The target is an AraC family transcriptional regulator from Bacteroides, or possibly one domain of it. Its site is a patch of strands and adjoining loops that mixes aromatic, aliphatic and acidic side chains.

Target sequence: MKRYASHFLFLPGHGCLKQYVVEMDEGQGASRVFPLTEEVENTEWLPGVIVLLPFEEAHLGQETVGLSFDKCHNILTAVPPGIEEELPYLVPWLFSPFDFTTMQPGAGTQRKLLQ

Starting sequence of the 85-residue minibinder: SRLERKERIFQKIMFKEVKRIFKKNGLKDFIDEEKQEALKKIIKRSRGEALFMRKLFNLLPEGKDVSDEDILEIRRKFKRLRGKL

Co-folded model of the target and the binder:
């Protein structure tokens, strides 16, 4: 299974999980998310913020329509209830470089679909 | 013994490279011996890039950043050199 980690994992509408891993199911969405506390195989660490977005939004090729970073400053201590059931429908996007002072994307921030 | 020598070479290269990049980014507290010893332990004990990068960033002074380009350089070198062991 391929895994990704960064400074933060942003769950839109909820907040950010600090130093979490996103594990991907083959050809599908995410299978689980968990804190990066031990050695984890096949994990790529990337600078920026990883955002979990619905599969439909990820493949429309539009500029993150409806995506708001307003809650990105809200640091979560655990995965919110209900998120794990939605994971199979979510895919990770890397937003980098990211402005960690404002917890917002900056003028130079680009997004990249992670697979 | 040959594996031990390769491991020591890896540790020396990574230690030097991380120090160089942190100084380039204005992180003067890496002159501190306590932090240098912590970095040596992180390099020695981390096997994968993800845990290495997490521990490395937990060592950084509050409010200090390393450029994304330099972060990716550290990660790339760690992955390449560890892959040879």
């Amino acid at each position: 299974m391929k895994r990704y980690a960064s400074h933060f994992l942003f769950l839109p509408g909820h907040g950010c999980l600090k130093q979490y891993v996103v594990e991907m199911d083959e050809g599908q969405g995410a299978s689980r998310v968990f804190p990066l506390t031990e050695e984890v195989e096949n994990t790529e660490w990337l600078p920026g913020v990883i955002v979990l977005l619905p599969f439909e939004e990820a493949h429309l090729g539009q500029e993150t329509v409806g995506l708001s970073f307003d809650k990105c400053h809200n640091i979560l201590t655990a995965v919110p209830p209900g998120i794990e059931e939605e994971l199979p429908y979510l895919v990770p996007w890397l937003f980098s470089p990211f402005d960690f002072t404002t917890m917002q994307p900056g003028a130079g921030t680009q997004r990249k679909l992670l697979q | 013994s040959r594996l031990e020598r390769k491991e020591r070479i890896f540790q020396k290269i990574m230690f030097k490279e991380v120090k160089r990049i942190f100084k380039k980014n204005g992180l003067k507290d890496f002159i501190d011996e306590e932090k240098q010893e912590a970095l040596k332990k992180i390099i020695k004990r981390s096997r994968g890039e993800a845990l290495f990068m997490r521990k490395l960033f937990n060592l950084l002074p509050e409010g200090k950043d390393v450029s994304d380009e330099d972060i990716l350089e550290i990660r790339r070198k760690f992955k390449r050199l560890r892959g040879k062991l």

The binder lays helices 3 and 4 against the target strand carrying T43, E44 and W45, while the loop before helix 3 meets target E39. All structures and binding outcomes here come from a computational model, and none has been measured in an experiment. Each mutant makes one swap in the working design, the best sequence so far, and is compared with it.

## E49D

Binder E49, in helix 3, rests against target E44 and hydrogen-bonds to the backbone of target W45. What happens when it is shortened to aspartate?

Prediction: Computed binding goes down sharply. The binder can no longer be placed reliably, so its new contacts are unknown. Aspartate keeps the charge but may be too short to reach the strand's backbone.

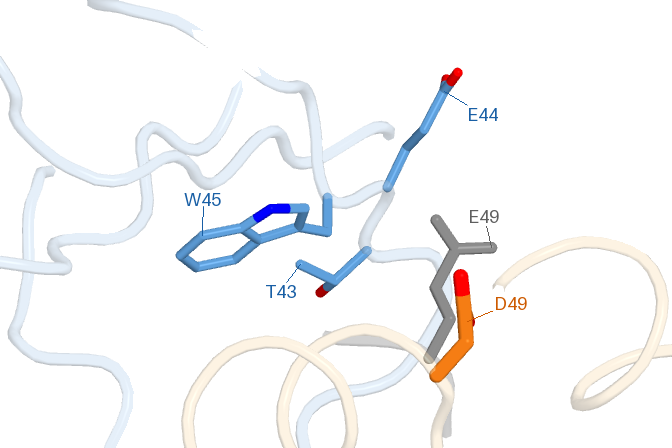
E49D near target T43, E44 and W45, with the old side chain gray, the new one orange and target residues blue. These views use one predicted model apiece and draw its polar contacts as dashes; only those that persist from model to model count as bonds in the text.

## N58L

Further along helix 3, N58 hydrogen-bonds to target Q19. How does leucine, similar in size but nonpolar, fare here?

Prediction: The mutant is a far poorer predicted binder. L58 finds no lasting partner, and binder E49 loses its contact with target E44. The amide of Q19 probably needs a polar neighbor.

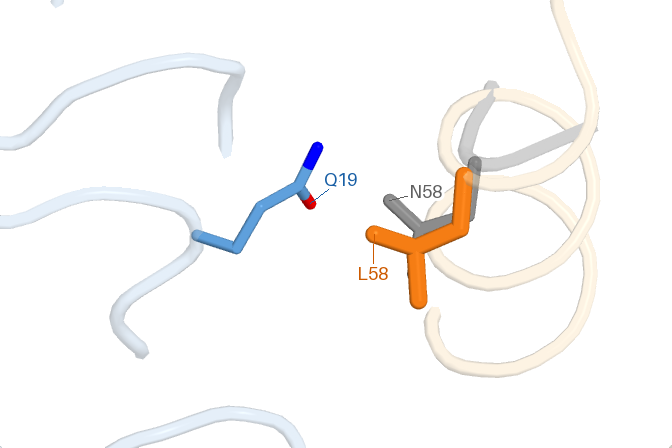
N58L beside target Q19.

## R54T

R54 of helix 3 lies against target Q19 and L36 and hydrogen-bonds to the L36 backbone. What does a swap to the much smaller threonine do?

Prediction: The modelled interaction gets stronger, and R54T enters the working design. T54 still touches Q19 and L36, and trades the backbone bond for a hydrogen bond to target W45. Binder E49 and A50 lose touch with target E44 and L36, respectively. A compact polar residue may fit this space more easily than a long, charged one.

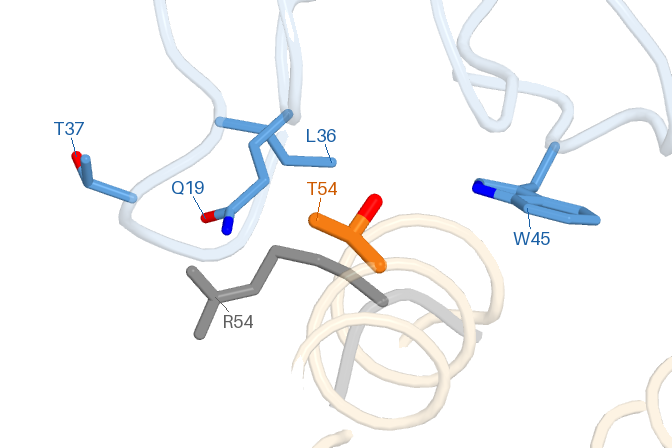
R54T among target Q19, L36, T37 and W45.

## R75A

From helix 4, R75 forms a salt bridge with target E44 and a hydrogen bond to the backbone of target W45. What follows from trimming it to alanine?

Prediction: This mutant comes out behind in the prediction. A75 has no stable contact, and binder E49 also loses its bond to the W45 backbone, although binder L51 now meets target L36. The long side chain may have helped support the neighboring interface.

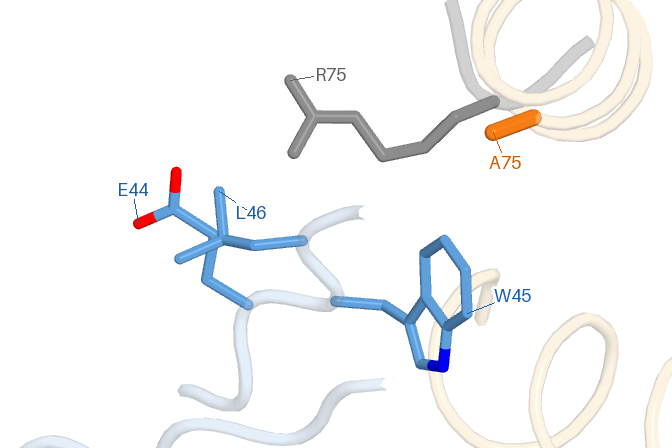
R75A with target E44, W45 and L46.

## N58R

Binder N58 now both touches target Q19 and hydrogen-bonds to it. How does the longer, positively charged arginine compare?

Prediction: Computed binding stays about level, so N58 remains. R58 keeps both interactions with Q19 and adds a hydrogen bond to the backbone of target L36. Set beside the leucine result, this suggests that polarity matters more here than length.

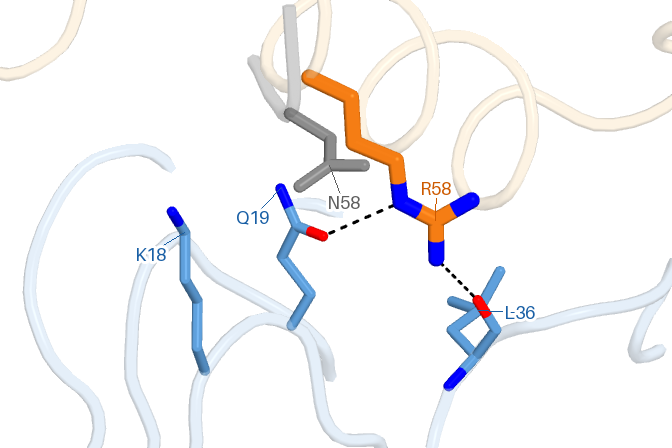
N58R near target K18, Q19 and L36.

## I71A

I71, in helix 4, makes nonpolar contact with target W45 and P47. What is the effect of reducing it to alanine's single methyl group?

Prediction: Computed binding goes up, and I71A is carried forward. A71 touches W45 but not P47, and binder D65 gains a hydrogen bond to target H7. Less bulk may let helix 4 and the nearby loop settle more comfortably on the target.

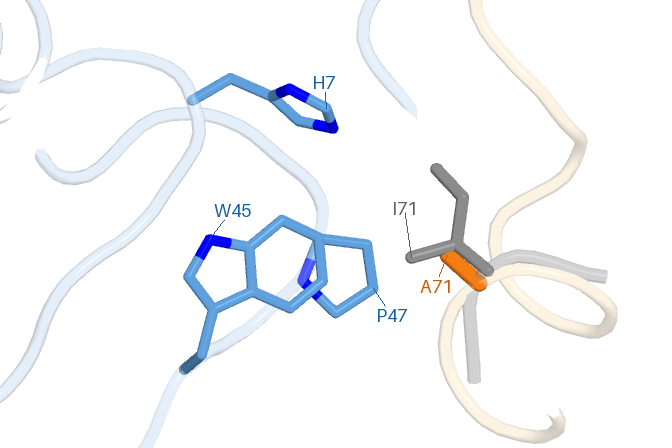
I71A with target H7, W45 and P47.

## D65S

D65, in the loop between helices 3 and 4, hydrogen-bonds to target H7 and leans on target F100. How does a small, neutral serine do?

Prediction: The mutant is a better predicted binder and becomes the working design. S65 keeps the F100 contact without the bond to H7. The gain may come from removing a charge beside a nonpolar ring, where it is harder to keep hydrated.

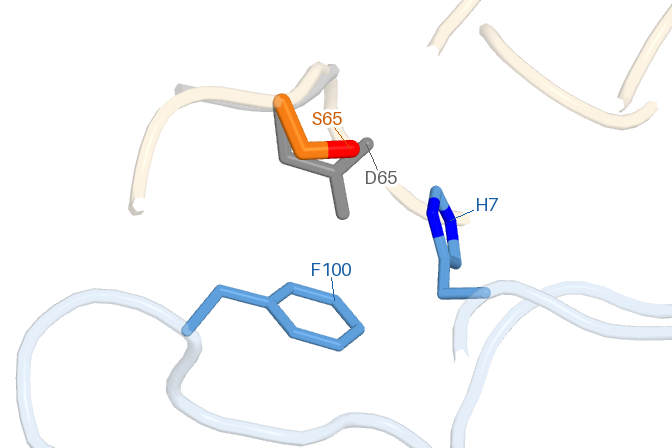
D65S beside target H7 and F100.

## S65Q

Binder S65 touches only F100 on the target. What changes with glutamine, also neutral but longer?

Prediction: The modelled interaction is about as strong as before, and serine stays. Q65 touches both F100 and target H7 and restores a hydrogen bond to H7. Being uncharged seems to count for more at this position than making that bond.

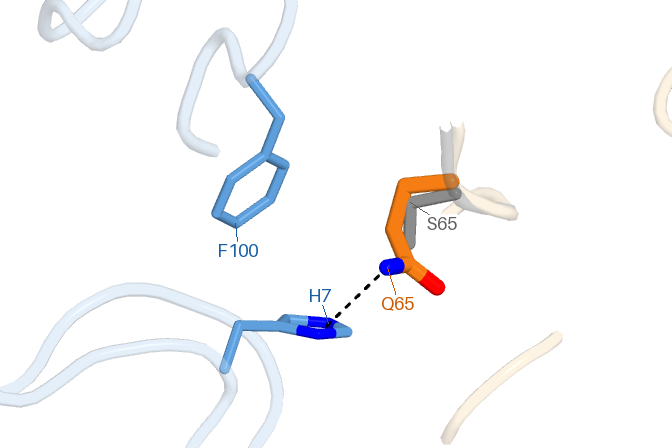
S65Q next to target H7 and F100.

## R75L

Binder R75 still pairs with target E44 and bonds to the backbone of target W45. What if leucine, sizable but nonpolar, takes its place?

Prediction: The two come out roughly even in the prediction, and R75 is retained. L75 only grazes W45, and a salt bridge between binder E62 and target K18 also disappears. Since leucine is tolerated where alanine is not, bulk may matter more than arginine's polar bonds.

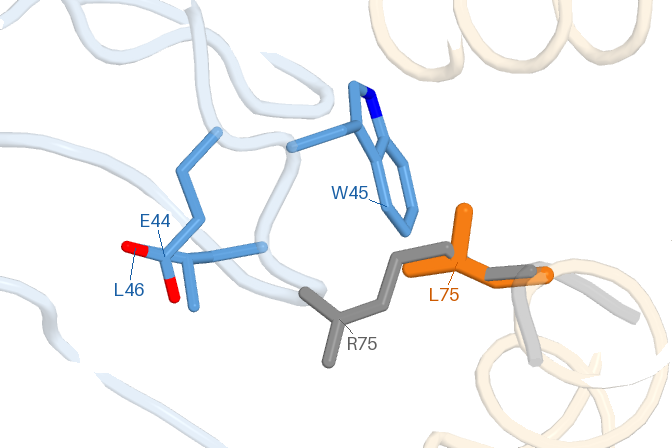
R75L near target E44, W45 and L46.

## E49H

In the working design, E49 contacts target E44 and hydrogen-bonds to the backbone of target W45. How does histidine's polar ring compare?

Prediction: Computed binding hardly moves, so E49 stays. H49 preserves the backbone bond and lies against W45, while binder L51 picks up target T37. The position apparently needs a hydrogen bond to the strand more than a negative charge.

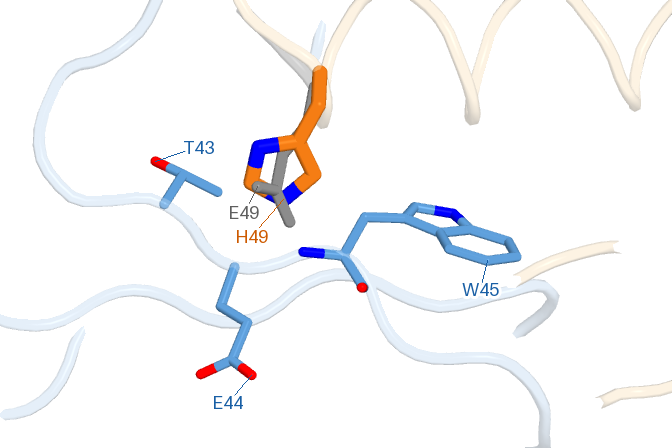
E49H with target T43, E44 and W45.

## M53F

M53 of helix 3 sits against target W45. What comes of putting an aromatic phenylalanine next to that tryptophan?

Prediction: The modelled interaction gets much weaker. F53 still touches W45, so the contacts alone do not explain the drop. Possibly a rigid ring cannot adapt to a space that flexible methionine fills well.

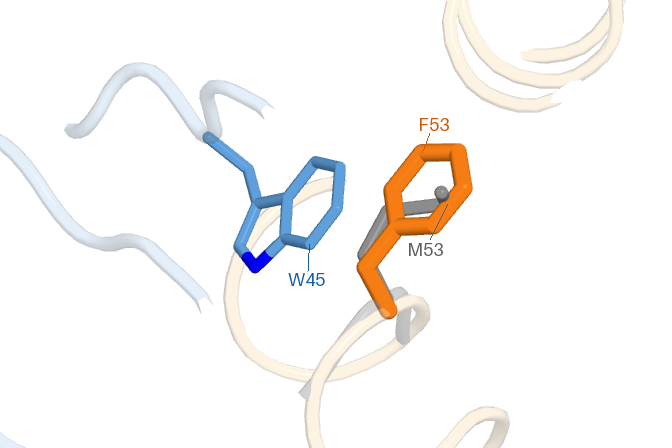
M53F beside target W45.

## G48K

G48, in the loop just before helix 3, makes a backbone hydrogen bond to target E39. How does a lysine fare beside this acidic stretch?

Prediction: The mutant comes out far behind in the prediction. K48 keeps the bond, touches E39 and adds a salt bridge to target E41, none of which accounts for the loss. The binder's loop may need a backbone shape that glycine adopts more readily than other residues.

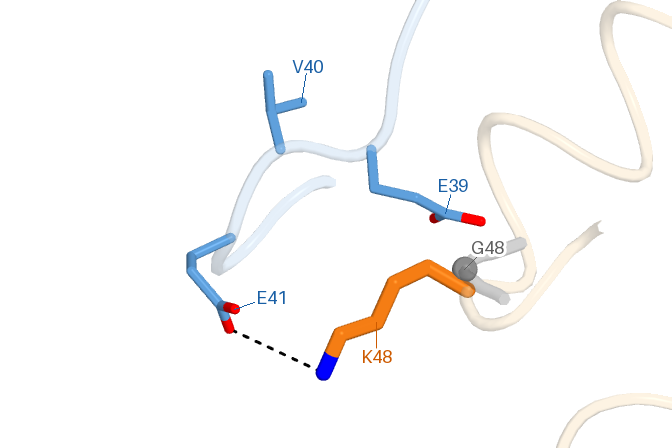
G48K near target E39, V40 and E41.

## R47K

In the same binder loop, R47 rests on target E39 and makes a backbone hydrogen bond to it. Does it matter if lysine supplies the positive charge?

Prediction: Computed binding is essentially unchanged, and R47 is kept. K47 makes the same contacts, which suggests that arginine's particular head group is not needed.

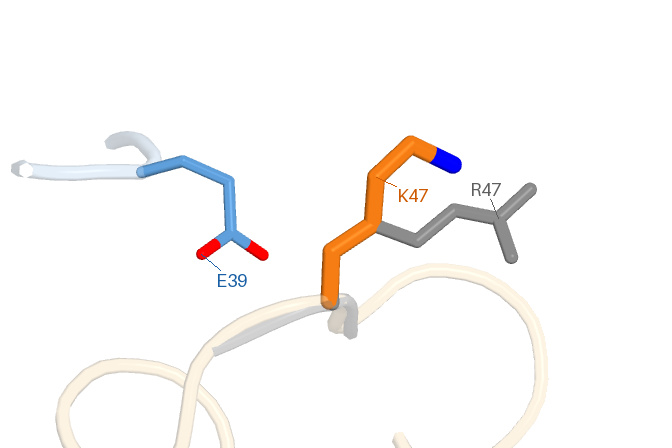
R47K next to target E39.

## L51G

L51 of helix 3 lies across target E38 and E39. What happens when glycine removes the side chain altogether?

Prediction: The mutant is a poorer predicted binder. G51 makes only faint contact with target L36, and the bridge from binder E62 to target K18 is lost. Both the smaller contact surface and glycine's tendency to loosen helices could contribute.

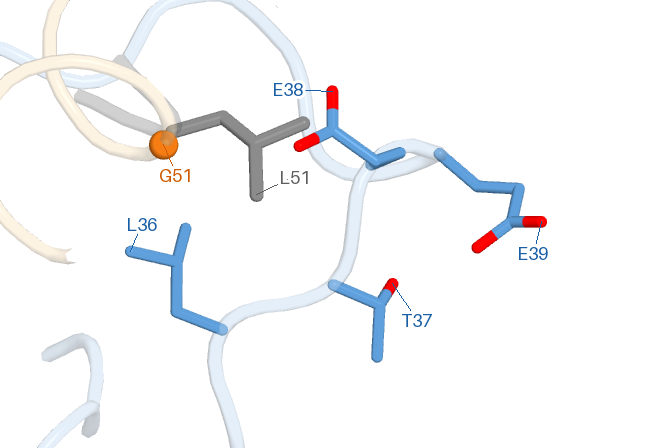
L51G with target L36, T37, E38 and E39.

## L51R

The target residues that binder L51 touches, E38 and E39, are both acidic. What does a positively charged arginine do here?

Prediction: The modelled interaction holds about steady, leaving L51 in place. R51 touches target L36 and E39 but forms no salt bridge. Binder K55 gains a hydrogen bond to target Q19, while binder E62 loses target K18. Arginine may serve mainly to cover surface, as leucine does.

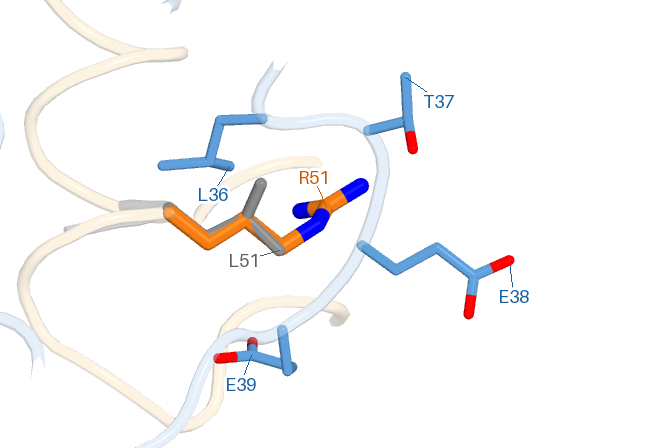
L51R near target L36, T37, E38 and E39.

## T54S

Binder T54 currently touches target Q19 and L36. What is the effect of serine, which keeps the hydroxyl and drops the methyl?

Prediction: This is an equally good predicted binder, or nearly so, and T54 stays. S54 hydrogen-bonds to Q19 and still touches L36, though binder E62 loses its bridge to target K18. Either small hydroxyl residue appears to suit the space.

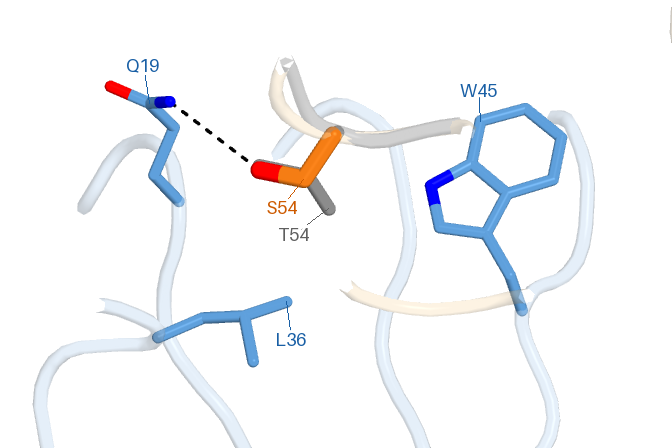
T54S among target Q19, L36 and W45.

## A71V

Binder A71 contacts target W45 alone. Where does valine, between alanine and the original isoleucine in size, land?

Prediction: Computed binding goes down. V71 touches both W45 and target P47, binder T54 gains a hydrogen bond to W45, and binder E62 parts from target K18. Like isoleucine, valine branches close to the backbone and may crowd this spot or sit less well in the helix.

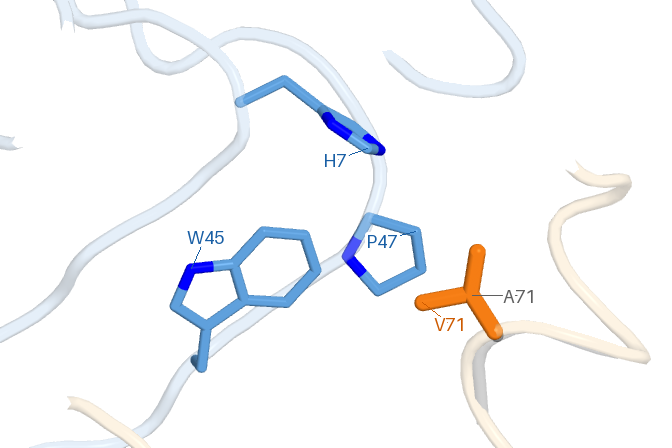
A71V with target H7, W45 and P47.

## E49I

Binder E49 touches target E44 and bonds to the backbone of target W45. How does a nonpolar isoleucine do in its place?

Prediction: The modelled interaction gets weaker. I49 just brushes target T43, and binder R75 loses its salt bridge to E44. Together with aspartate and histidine, this points to a need for a polar side chain long enough to reach the W45 backbone.

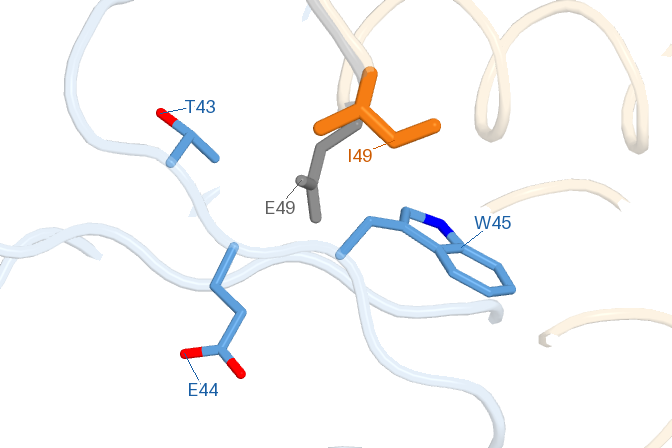
E49I near target T43, E44 and W45.

## L51Y

Binder L51 covers target E38 and E39. What does the larger, aromatic tyrosine bring?

Prediction: The mutant roughly ties in the prediction and is not adopted. Y51 keeps both contacts and adds target L36. Binder K55 hydrogen-bonds to target Q19 and the L36 backbone, and binder R75 settles against target W45. Position 51 seems to need a substantial side chain without being particular about its chemistry.

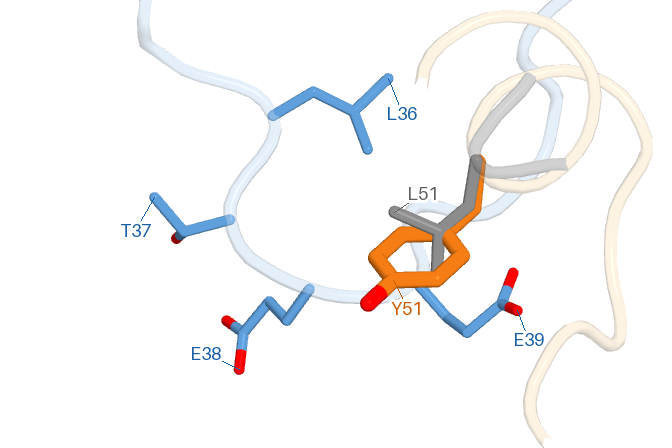
L51Y beside target L36, T37, E38 and E39.

## What this target wants

The best design of the series carries R54T/D65S/I71A. It is a far better predicted binder than the start, and its interface is modelled with confidence.

Final sequence: SRLERKERIFQKIMFKEVKRIFKKNGLKDFIDEEKQEALKKIIKRSRGEALFMTKLFNLLPEGKSVSDEDALEIRRKFKRLRGKL

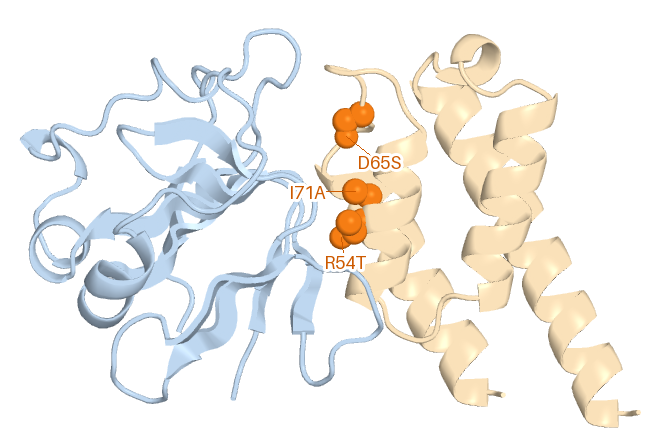
The whole final complex, with the target pale blue, the binder pale orange and the R54T/D65S/I71A side chains as orange spheres.

The modelled interface centers on target W45. Binder M53, F57 and A71 lie against it, while E49 and R75 hydrogen-bond to its backbone. Binder R47, G48 and L51 hold the target loop at E39, and T54 and N58 meet target Q19. Binder D68 and L72 cover target P47, though they, like F57, are not varied here.

The predictions favor small residues at several binder positions: glycine at 48, threonine or serine at 54, and alanine at 71. They also favor flexible methionine at 53, glutamate or histidine at 49, a polar partner for target Q19 at 58, and neutral serine or glutamine at 65, beside target F100. Positions 51 and 75 accept either charged or nonpolar side chains of adequate size, and 47 takes arginine or lysine.

The swaps most worth avoiding, by computed binding, are E49D, N58L, M53F and G48K. Stripping down 51 or 75, or placing a branched nonpolar residue at 49 or 71, also carries a predicted cost. Extra contacts often leave the prediction level or lower, so the size and fit of a side chain appear to be a better guide on this surface than how much it touches.